# Side-chain substitutions in a minibinder against PpsA

The target is the phthiocerol/phenolphthiocerol synthesis polyketide synthase type I PpsA from Planctomycetia, or possibly one domain of it.

Target sequence: MTAEPSGPSGDAPKSAEEIQDWIIDYLAKELDTSPNSIDPSATFDSFALDSATAIGMTGDMENWLGKRIDPTIVYDYPTIEEFSSYLAGEK

Starting binder sequence: SRERRRRLLRAIEKELRELRSGLFEVLRALARAESGEERARLAYMASLLARFHGEFVDKYEAVEAELN

In silico complex, binder last:
Amino acid sequence: MTAEPSGPSGDAPKSAEEIQDWIIDYLAKELDTSPNSIDPSATFDSFALDSATAIGMTGDMENWLGKRIDPTIVYDYPTIEEFSSYLAGEK
Amino acid sequence: SRERRRRLLRAIEKELRELRSGLFEVLRALARAESGEERARLAYMASLLARFHGEFVDKYEAVEAELN
């Protein structure tokens, strides 16, 4: 299956899979562990991140995505995969 | 449920206290920073903490209104 290469796709948003992978890689670095040990169905709470780390990660993600993220969506989409899917399907 | 919403309000209050404490710590560090690079990093972090604090205040008020 090939991606559409033309037109406005040059500024296409990140996919849910790309966002999920970005978060997993970020957490793995923060926790000094393998990305393979990060379960995408786990809640963010399960990683026991302090607020400064969580806020910094969200800010880095905004820079990477090129758009603002409402951090309170974590209360509605608490797992890595849910959060990633919400951001990819931005409404 | 009302009980779930009350637990959420307590979680948001805790987050708000942590964000305020973090902002105070960053502003203190900014006052003592010795390089432009360090000052820029701390200013960015302060602006992010302040913005996120506002987002969590807005969420608190929205959830609180639902308990009415």

All structures and binding outcomes described here are computed, and none is measured in an experiment.

## Contacts around target Ser51, Ile55 and Pro71

The first step is Glu15Trp/Phe56Trp. In the starting binder, the initial baseline, Glu15 on helix 1 hydrogen-bonds to target Ser51, and Phe56 on helix 2 rests against target Pro71, Thr72 and Tyr75. The modelled interaction gets much weaker. The binder no longer has a reliable placement, perhaps because the bulky indoles cannot be accommodated, although their separate effects are unknown.

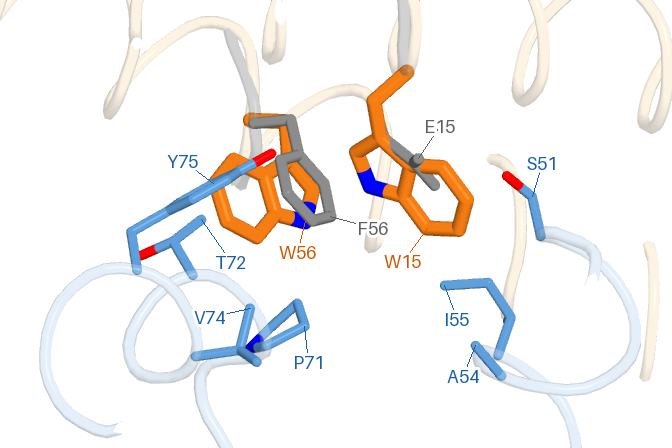
Glu15Trp/Phe56Trp laid onto the baseline pose near target Ser51, Pro71, Thr72 and Tyr75, with old side chains gray, new ones orange and target residues blue. Here and below, any dashes link polar atoms that lie close in one sampled model; only those that persist from model to model count as bonds in the text.

Phe52Asp replaces a helix 2 ring that lies against target Ile55, Thr58 and Pro71. The substitution is predicted to diminish binding sharply. No well-defined complex emerges, plausibly because a carboxylate is costly to bury against this largely nonpolar patch.

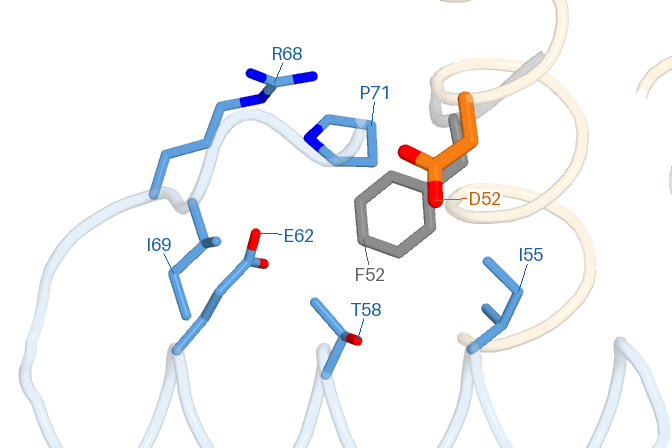
Phe52Asp with target Ile55, Thr58 and Pro71.

Next door, Arg51Tyr alters a residue that forms a salt bridge with target Glu62 and lies along target Arg68, despite their like charges. The variant comes out far behind in the prediction. Its position on the target is uncertain, and the inability of a neutral ring to pair with the charge of Glu62 is a likely cause.

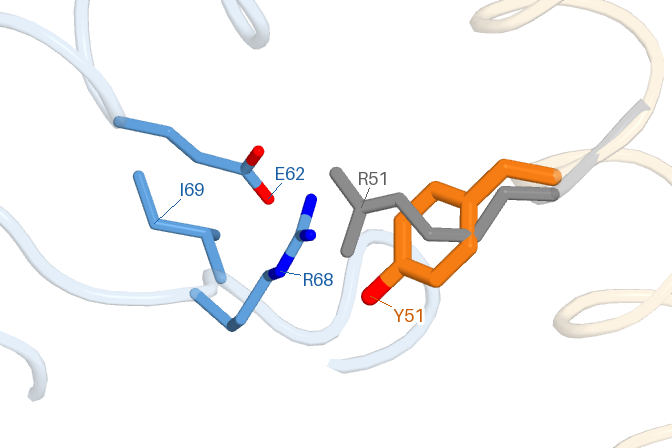
Arg51Tyr beside target Glu62, Arg68 and Ile69.

Leu48Val/Leu49Tyr changes neighbouring leucines that both touch target Ile55, with Leu48 also reaching target Gly59. The modelled interface deteriorates. Both new residues still meet Ile55, but Val48 falls short of Gly59, while Tyr49 adds a hydrogen bond to the backbone of target Ala52. The original pair may simply fit around Ile55 better, and either substitution could be responsible.

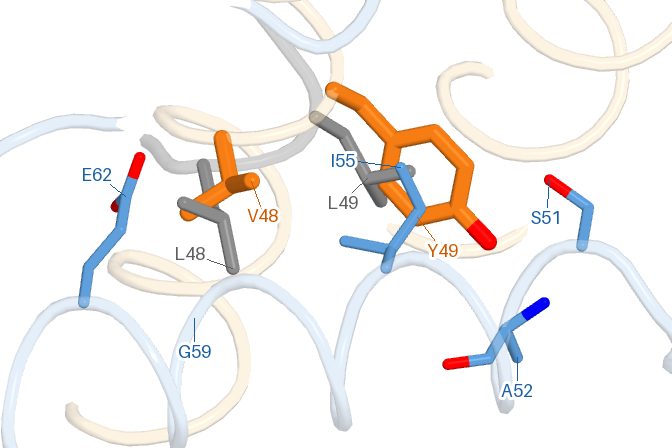
Leu48Val/Leu49Tyr around target Ala52, Ile55 and Gly59.

## Along the face of helix 2

Tyr44Ser/Lys59Gln affects opposite ends of the binding face. Binder Tyr44 hydrogen-bonds to target Asn63, while Lys59 leans on target Thr72 and forms a salt bridge with Asp76. The modelled interaction becomes far weaker. Ser44 has no lasting contact, and Gln59 retains only Thr72, so the loss of either polar link, or of both, could account for the result.

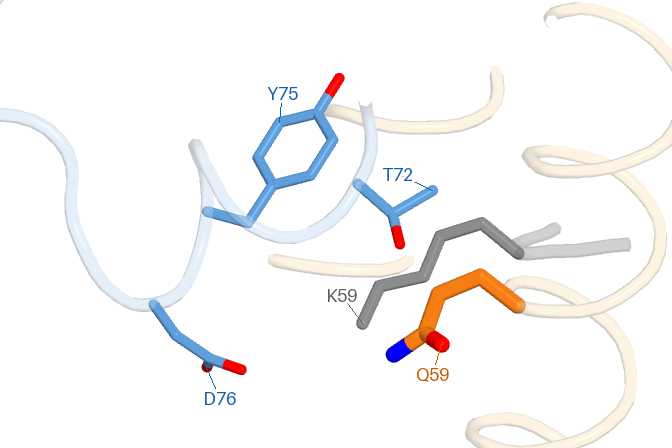
Lys59Gln with target Thr72, Tyr75 and Asp76.

Tyr44Arg/Phe52Asn again replaces the partner of target Asn63, this time along with the ring that covers target Ile55, Thr58 and Pro71. In the prediction, this pair falls far behind the baseline. Arg44 finds no stable partner, and Asn52 stays against Ile55 and Pro71. An amide probably suits those hydrocarbon surfaces poorly, though its effect cannot be separated from that of Arg44.

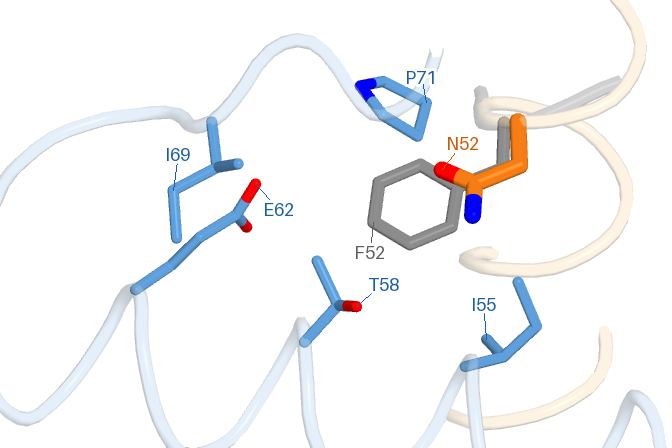
Phe52Asn near target Ile55, Thr58 and Pro71.

Leu48Lys puts a charged side chain where leucine meets target Ile55 and Gly59. It is predicted to diminish binding. Lys48 keeps Ile55 and gains a salt bridge with target Glu62, and binder Arg51 gains a hydrogen bond to the backbone of target Ile69. These additions do not explain the decline, which may reflect the cost of drawing a charge out of water into a site suited to leucine.

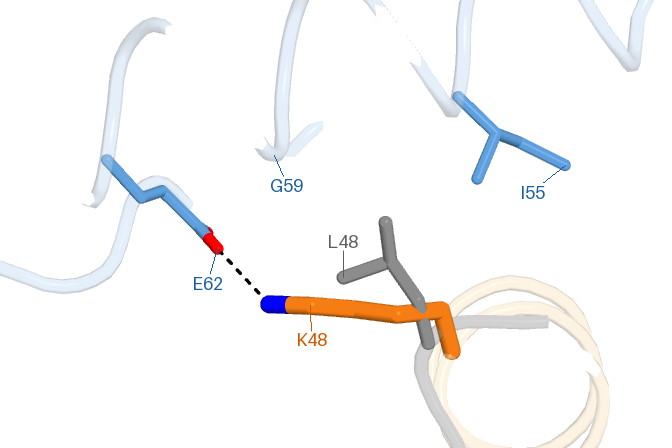
Leu48Lys with target Ile55, Gly59 and Glu62.

## The flanks at target Ser51 and Tyr75

Glu15Leu exchanges the hydrogen-bond partner of target Ser51 for a nonpolar residue of similar size. The modelled interaction gets weaker. Leu15 only grazes target Ser51 and Tyr75, suggesting that it offers too little packing to repay the lost bond.

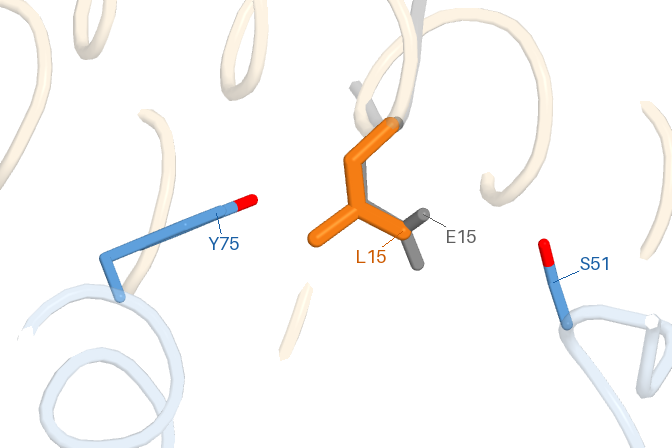
Glu15Leu near target Ser51 and Tyr75.

Ala11Trp/Arg51Ala enlarges a helix 1 residue that just brushes target Tyr75 and truncates the arginine that engages target Glu62 and Arg68. The variant comes out behind in the prediction. Trp11 spreads over target Thr72, Val74 and Tyr75, and binder Arg4 pairs with target Asp76. However, Ala51 makes no sustained contact, binder Ile12 and Phe56 lose Tyr75, and binder Lys59 loses Asp76. The new packing appears to displace existing contacts, but the missing arginine may matter as much.

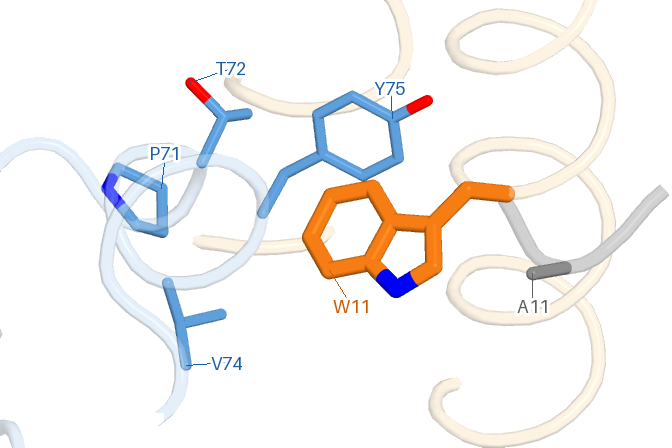
Ala11Trp with target Thr72, Val74 and Tyr75.

Lys59Leu changes only the residue that touches target Thr72 and pairs with Asp76. The modelled interface deteriorates severely. Leu59 lies against target Thr72 and Tyr75 but has no polar group to offer Asp76, which suggests that packing alone is insufficient here.

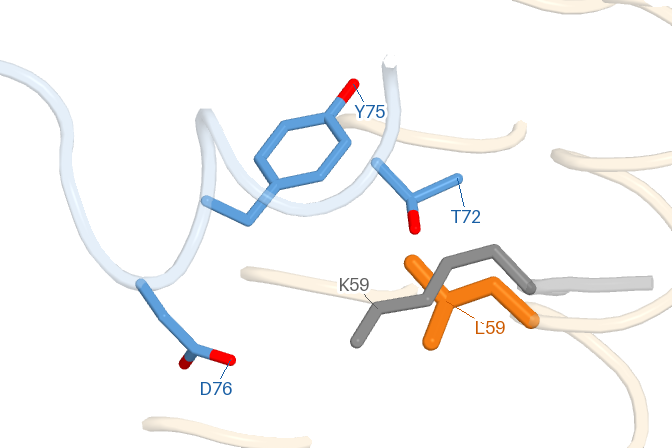
Lys59Leu beside target Thr72, Tyr75 and Asp76.

Met45Gln places an amide where methionine rests on target Ala52. Predicted binding is essentially unchanged, and the starting design remains the baseline. Gln45 makes only glancing contact with Ala52, so the methionine's packing probably contributes little.

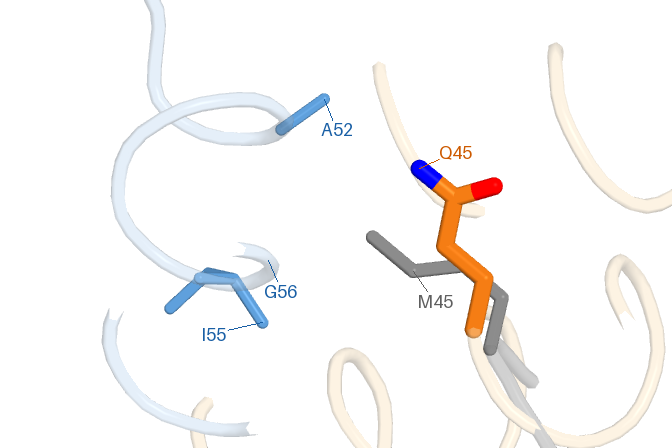
Met45Gln near target Ala52, Ile55 and Gly56.

## The target loop from Arg68 to Asp70 and its neighbours

Arg5Lys/Glu55Gln combines a conservative exchange at a position without persistent target contact and the removal of a negative charge. Binder Glu55 touches target Pro71 and forms a salt bridge with Arg68, but also sits near the like-charged Asp70. The modelled interaction gets stronger, and both substitutions enter the baseline. Lys5 remains unengaged, while Gln55 keeps Pro71 and sheds the salt bridge and the repulsion alike. Relief near Asp70 is a plausible reason, although neither substitution is tested alone.

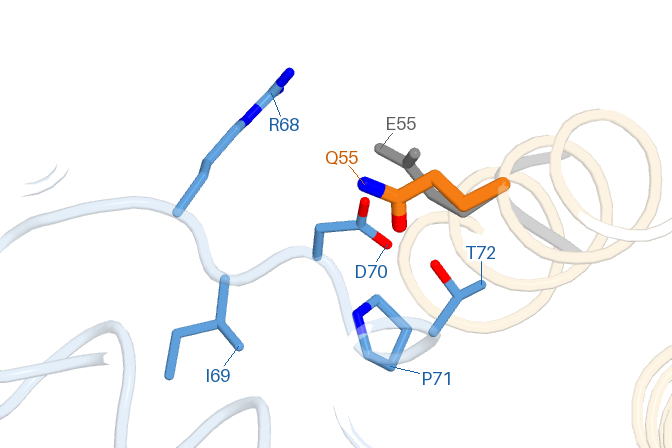
Glu55Gln with target Arg68, Asp70 and Pro71.

Ile12Val/Phe52Val shrinks two hydrophobic residues, the first in contact with target Tyr75 and the second with target Ile55, Thr58 and Pro71. The pair is predicted to boost binding and is carried forward. Val12 keeps Tyr75, Val52 keeps Ile55 and Pro71, and binder Arg51 and Gln55 now hydrogen-bond to the backbone of target Ile69. Smaller side chains may let helix 2 settle against the loop, and valine, unlike aspartate or asparagine, keeps position 52 nonpolar. The gain can be assigned only to the pair.

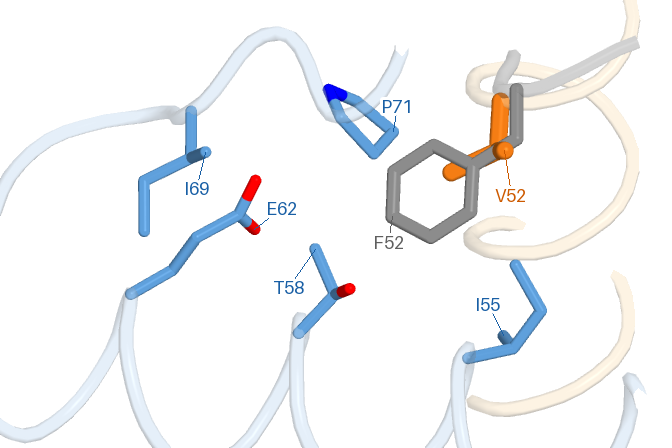
Phe52Val with target Ile55, Ile69 and Pro71.

## The target helix from Pro71 to Asp76

The next step is Phe56His/Lys59Tyr. In the current baseline, Phe56 covers target Pro71, Thr72 and Tyr75, while Lys59 touches Thr72 and Tyr75 and pairs with Asp76. The variant comes out about level in the prediction and is not adopted. His56 retains Thr72 and Tyr75 but loses Pro71, and Tyr59 preserves the lysine's packing while hydrogen-bonding to Asp76. Elsewhere, binder Gln55 gains contact with target Asp70, and binder Leu48 leaves target Gly59. The substitutions could each be neutral, or their effects could cancel.

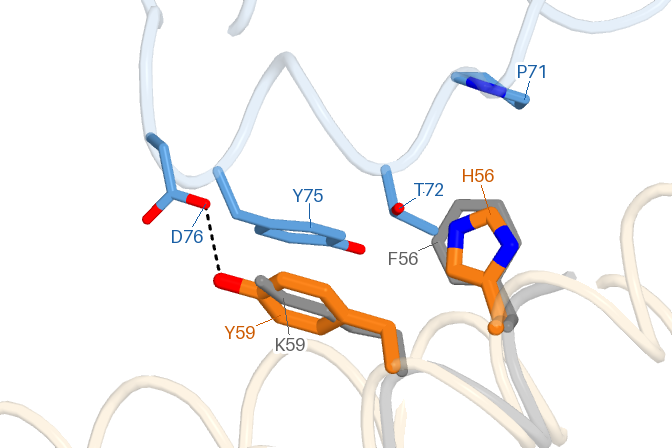
Phe56His/Lys59Tyr with target Pro71, Thr72, Tyr75 and Asp76.

Phe56His alone replaces the same ring over target Pro71, Thr72 and Tyr75, leaving Lys59 in place. The modelled interaction gets much weaker. Again His56 misses Pro71 and binder Leu48 parts from target Gly59. The smaller, more polar ring probably covers this surface poorly. Comparison with the preceding step implies that Tyr59 compensates when histidine is present, though it does not show how Tyr59 would behave beside phenylalanine.

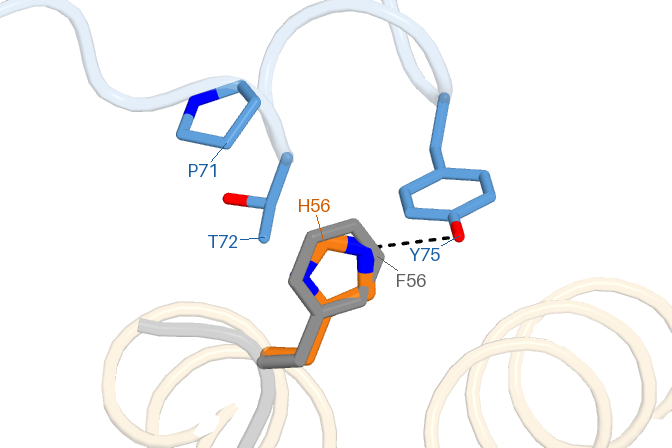
Phe56His near target Pro71, Thr72 and Tyr75.

Phe56Tyr instead adds a hydroxyl to the ring on that target patch. Predicted binding holds roughly steady, and the baseline keeps phenylalanine. Tyr56 maintains contact with Pro71, Thr72 and Tyr75, consistent with a site that favors a six-membered aromatic ring and gains little from the hydroxyl.

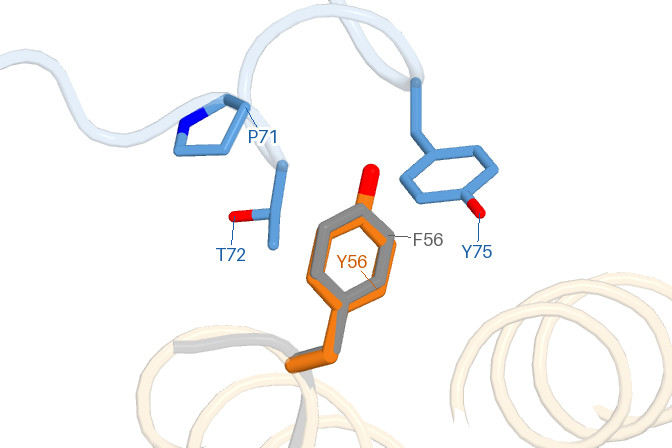
Phe56Tyr near target Pro71, Thr72 and Tyr75.

## Helix 1 and the surface at target Ser51 and Ala52

Gly22Leu introduces a side chain where the binder has no regular contact with the target. The modelled interface improves, and Leu22 joins the baseline. It settles against target Ser51 and Ala52, while binder Leu48 loses target Gly59, a contact that thus seems dispensable. Leucine probably fills unused space, and it may also steady helix 1, since it favors helices more than glycine does.

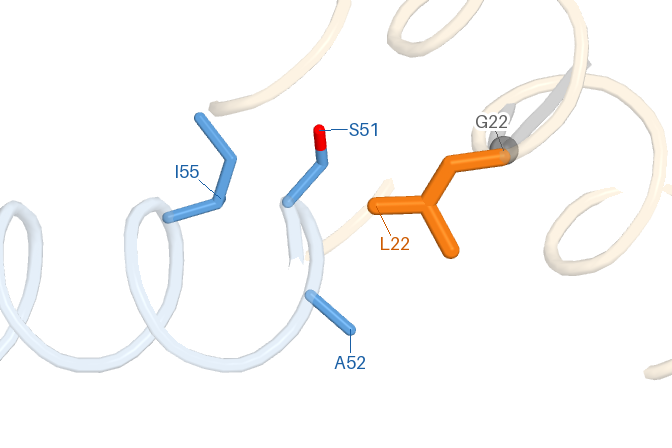
Gly22Leu with target Ser51, Ala52 and Ile55.

Glu15Phe puts an aromatic ring in place of the carboxylate that hydrogen-bonds to target Ser51. It is predicted to diminish binding greatly, and no dependable binding arrangement remains. Together with the leucine and tryptophan variants, this suggests that losing the hydrogen bond is costly and that added bulk compounds the loss.

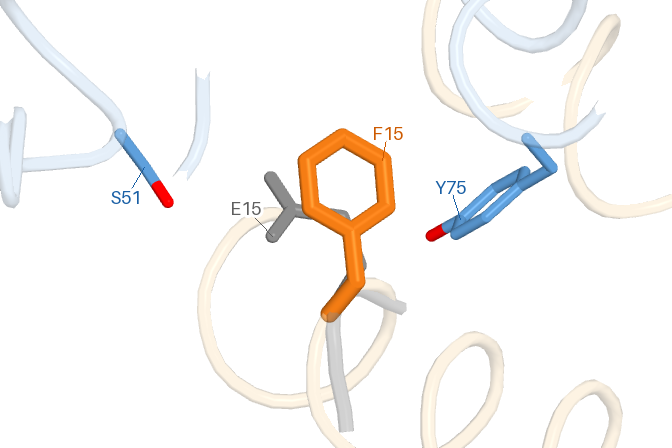
Glu15Phe laid onto the baseline pose beside target Ser51 and Tyr75.

Arg32Ala shortens a helix 1 residue that has no lasting contact with the target. The modelled interaction stays about the same, and the substitution is not kept. Ala32 is likewise away from the interface, which probably explains the lack of effect.

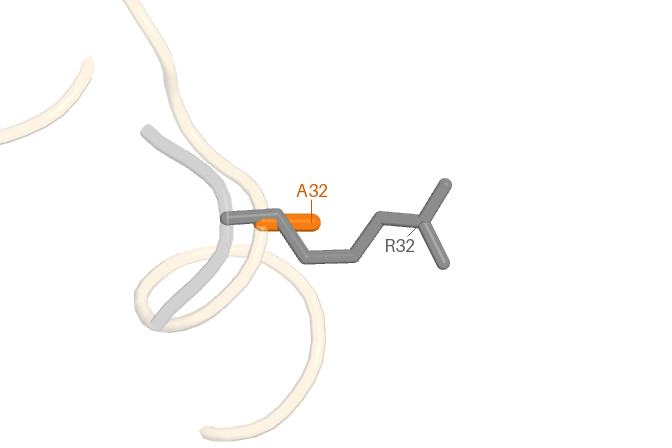
Arg32Ala, with no target residue close enough to be drawn.

## The interface as a whole

The best design carries Arg5Lys/Ile12Val/Gly22Leu/Phe52Val/Glu55Gln and comes out far ahead of the starting design in the prediction, with a confidently modelled interface.

Final binder sequence: SRERKRRLLRAVEKELRELRSLLFEVLRALARAESGEERARLAYMASLLARVHGQFVDKYEAVEAELN

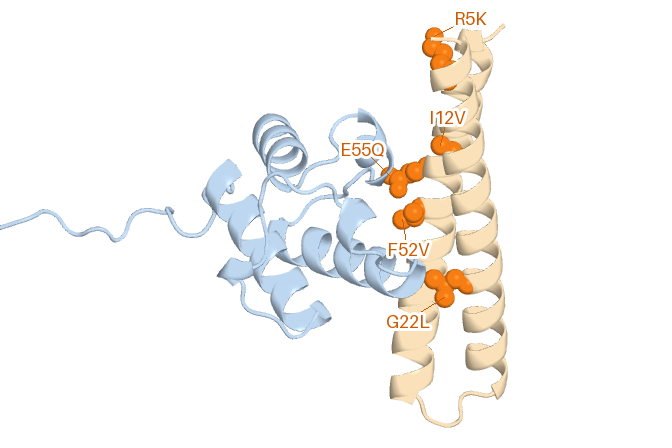
The final complex, with the target pale blue, the binder pale orange and the side chains that differ from the start as orange spheres.

The predictions favor a nonpolar centre, with binder Leu19, Leu48, Leu49 and Val52 around target Ile55, extended by Leu22 onto target Ser51 and Ala52. Binder position 56 is best served by phenylalanine or tyrosine across target Pro71, Thr72 and Tyr75, with binder Leu8 and Val12 also meeting Tyr75.

Around this centre they favor specific polar partners: binder Glu15 and Glu18 for target Ser51, Arg51 for target Glu62 and the Ile69 backbone, and a residue at 59 that reaches target Asp76, as lysine does. Neutral glutamine at binder position 55 appears to suit the loop near target Asp70, although it, like the two valines, is supported only as part of a pair. The starting contacts of binder Tyr44 and Met45 do not persist in the final model.

The predictions disfavor hydrophobic replacements at binder position 15, polar residues at 52, lysine at 48, removal of Arg51, leucine at 59, and histidine at 56 alongside Lys59. They also give little reward to a new salt bridge or a larger ring when it comes at the expense of existing packing or polar partners.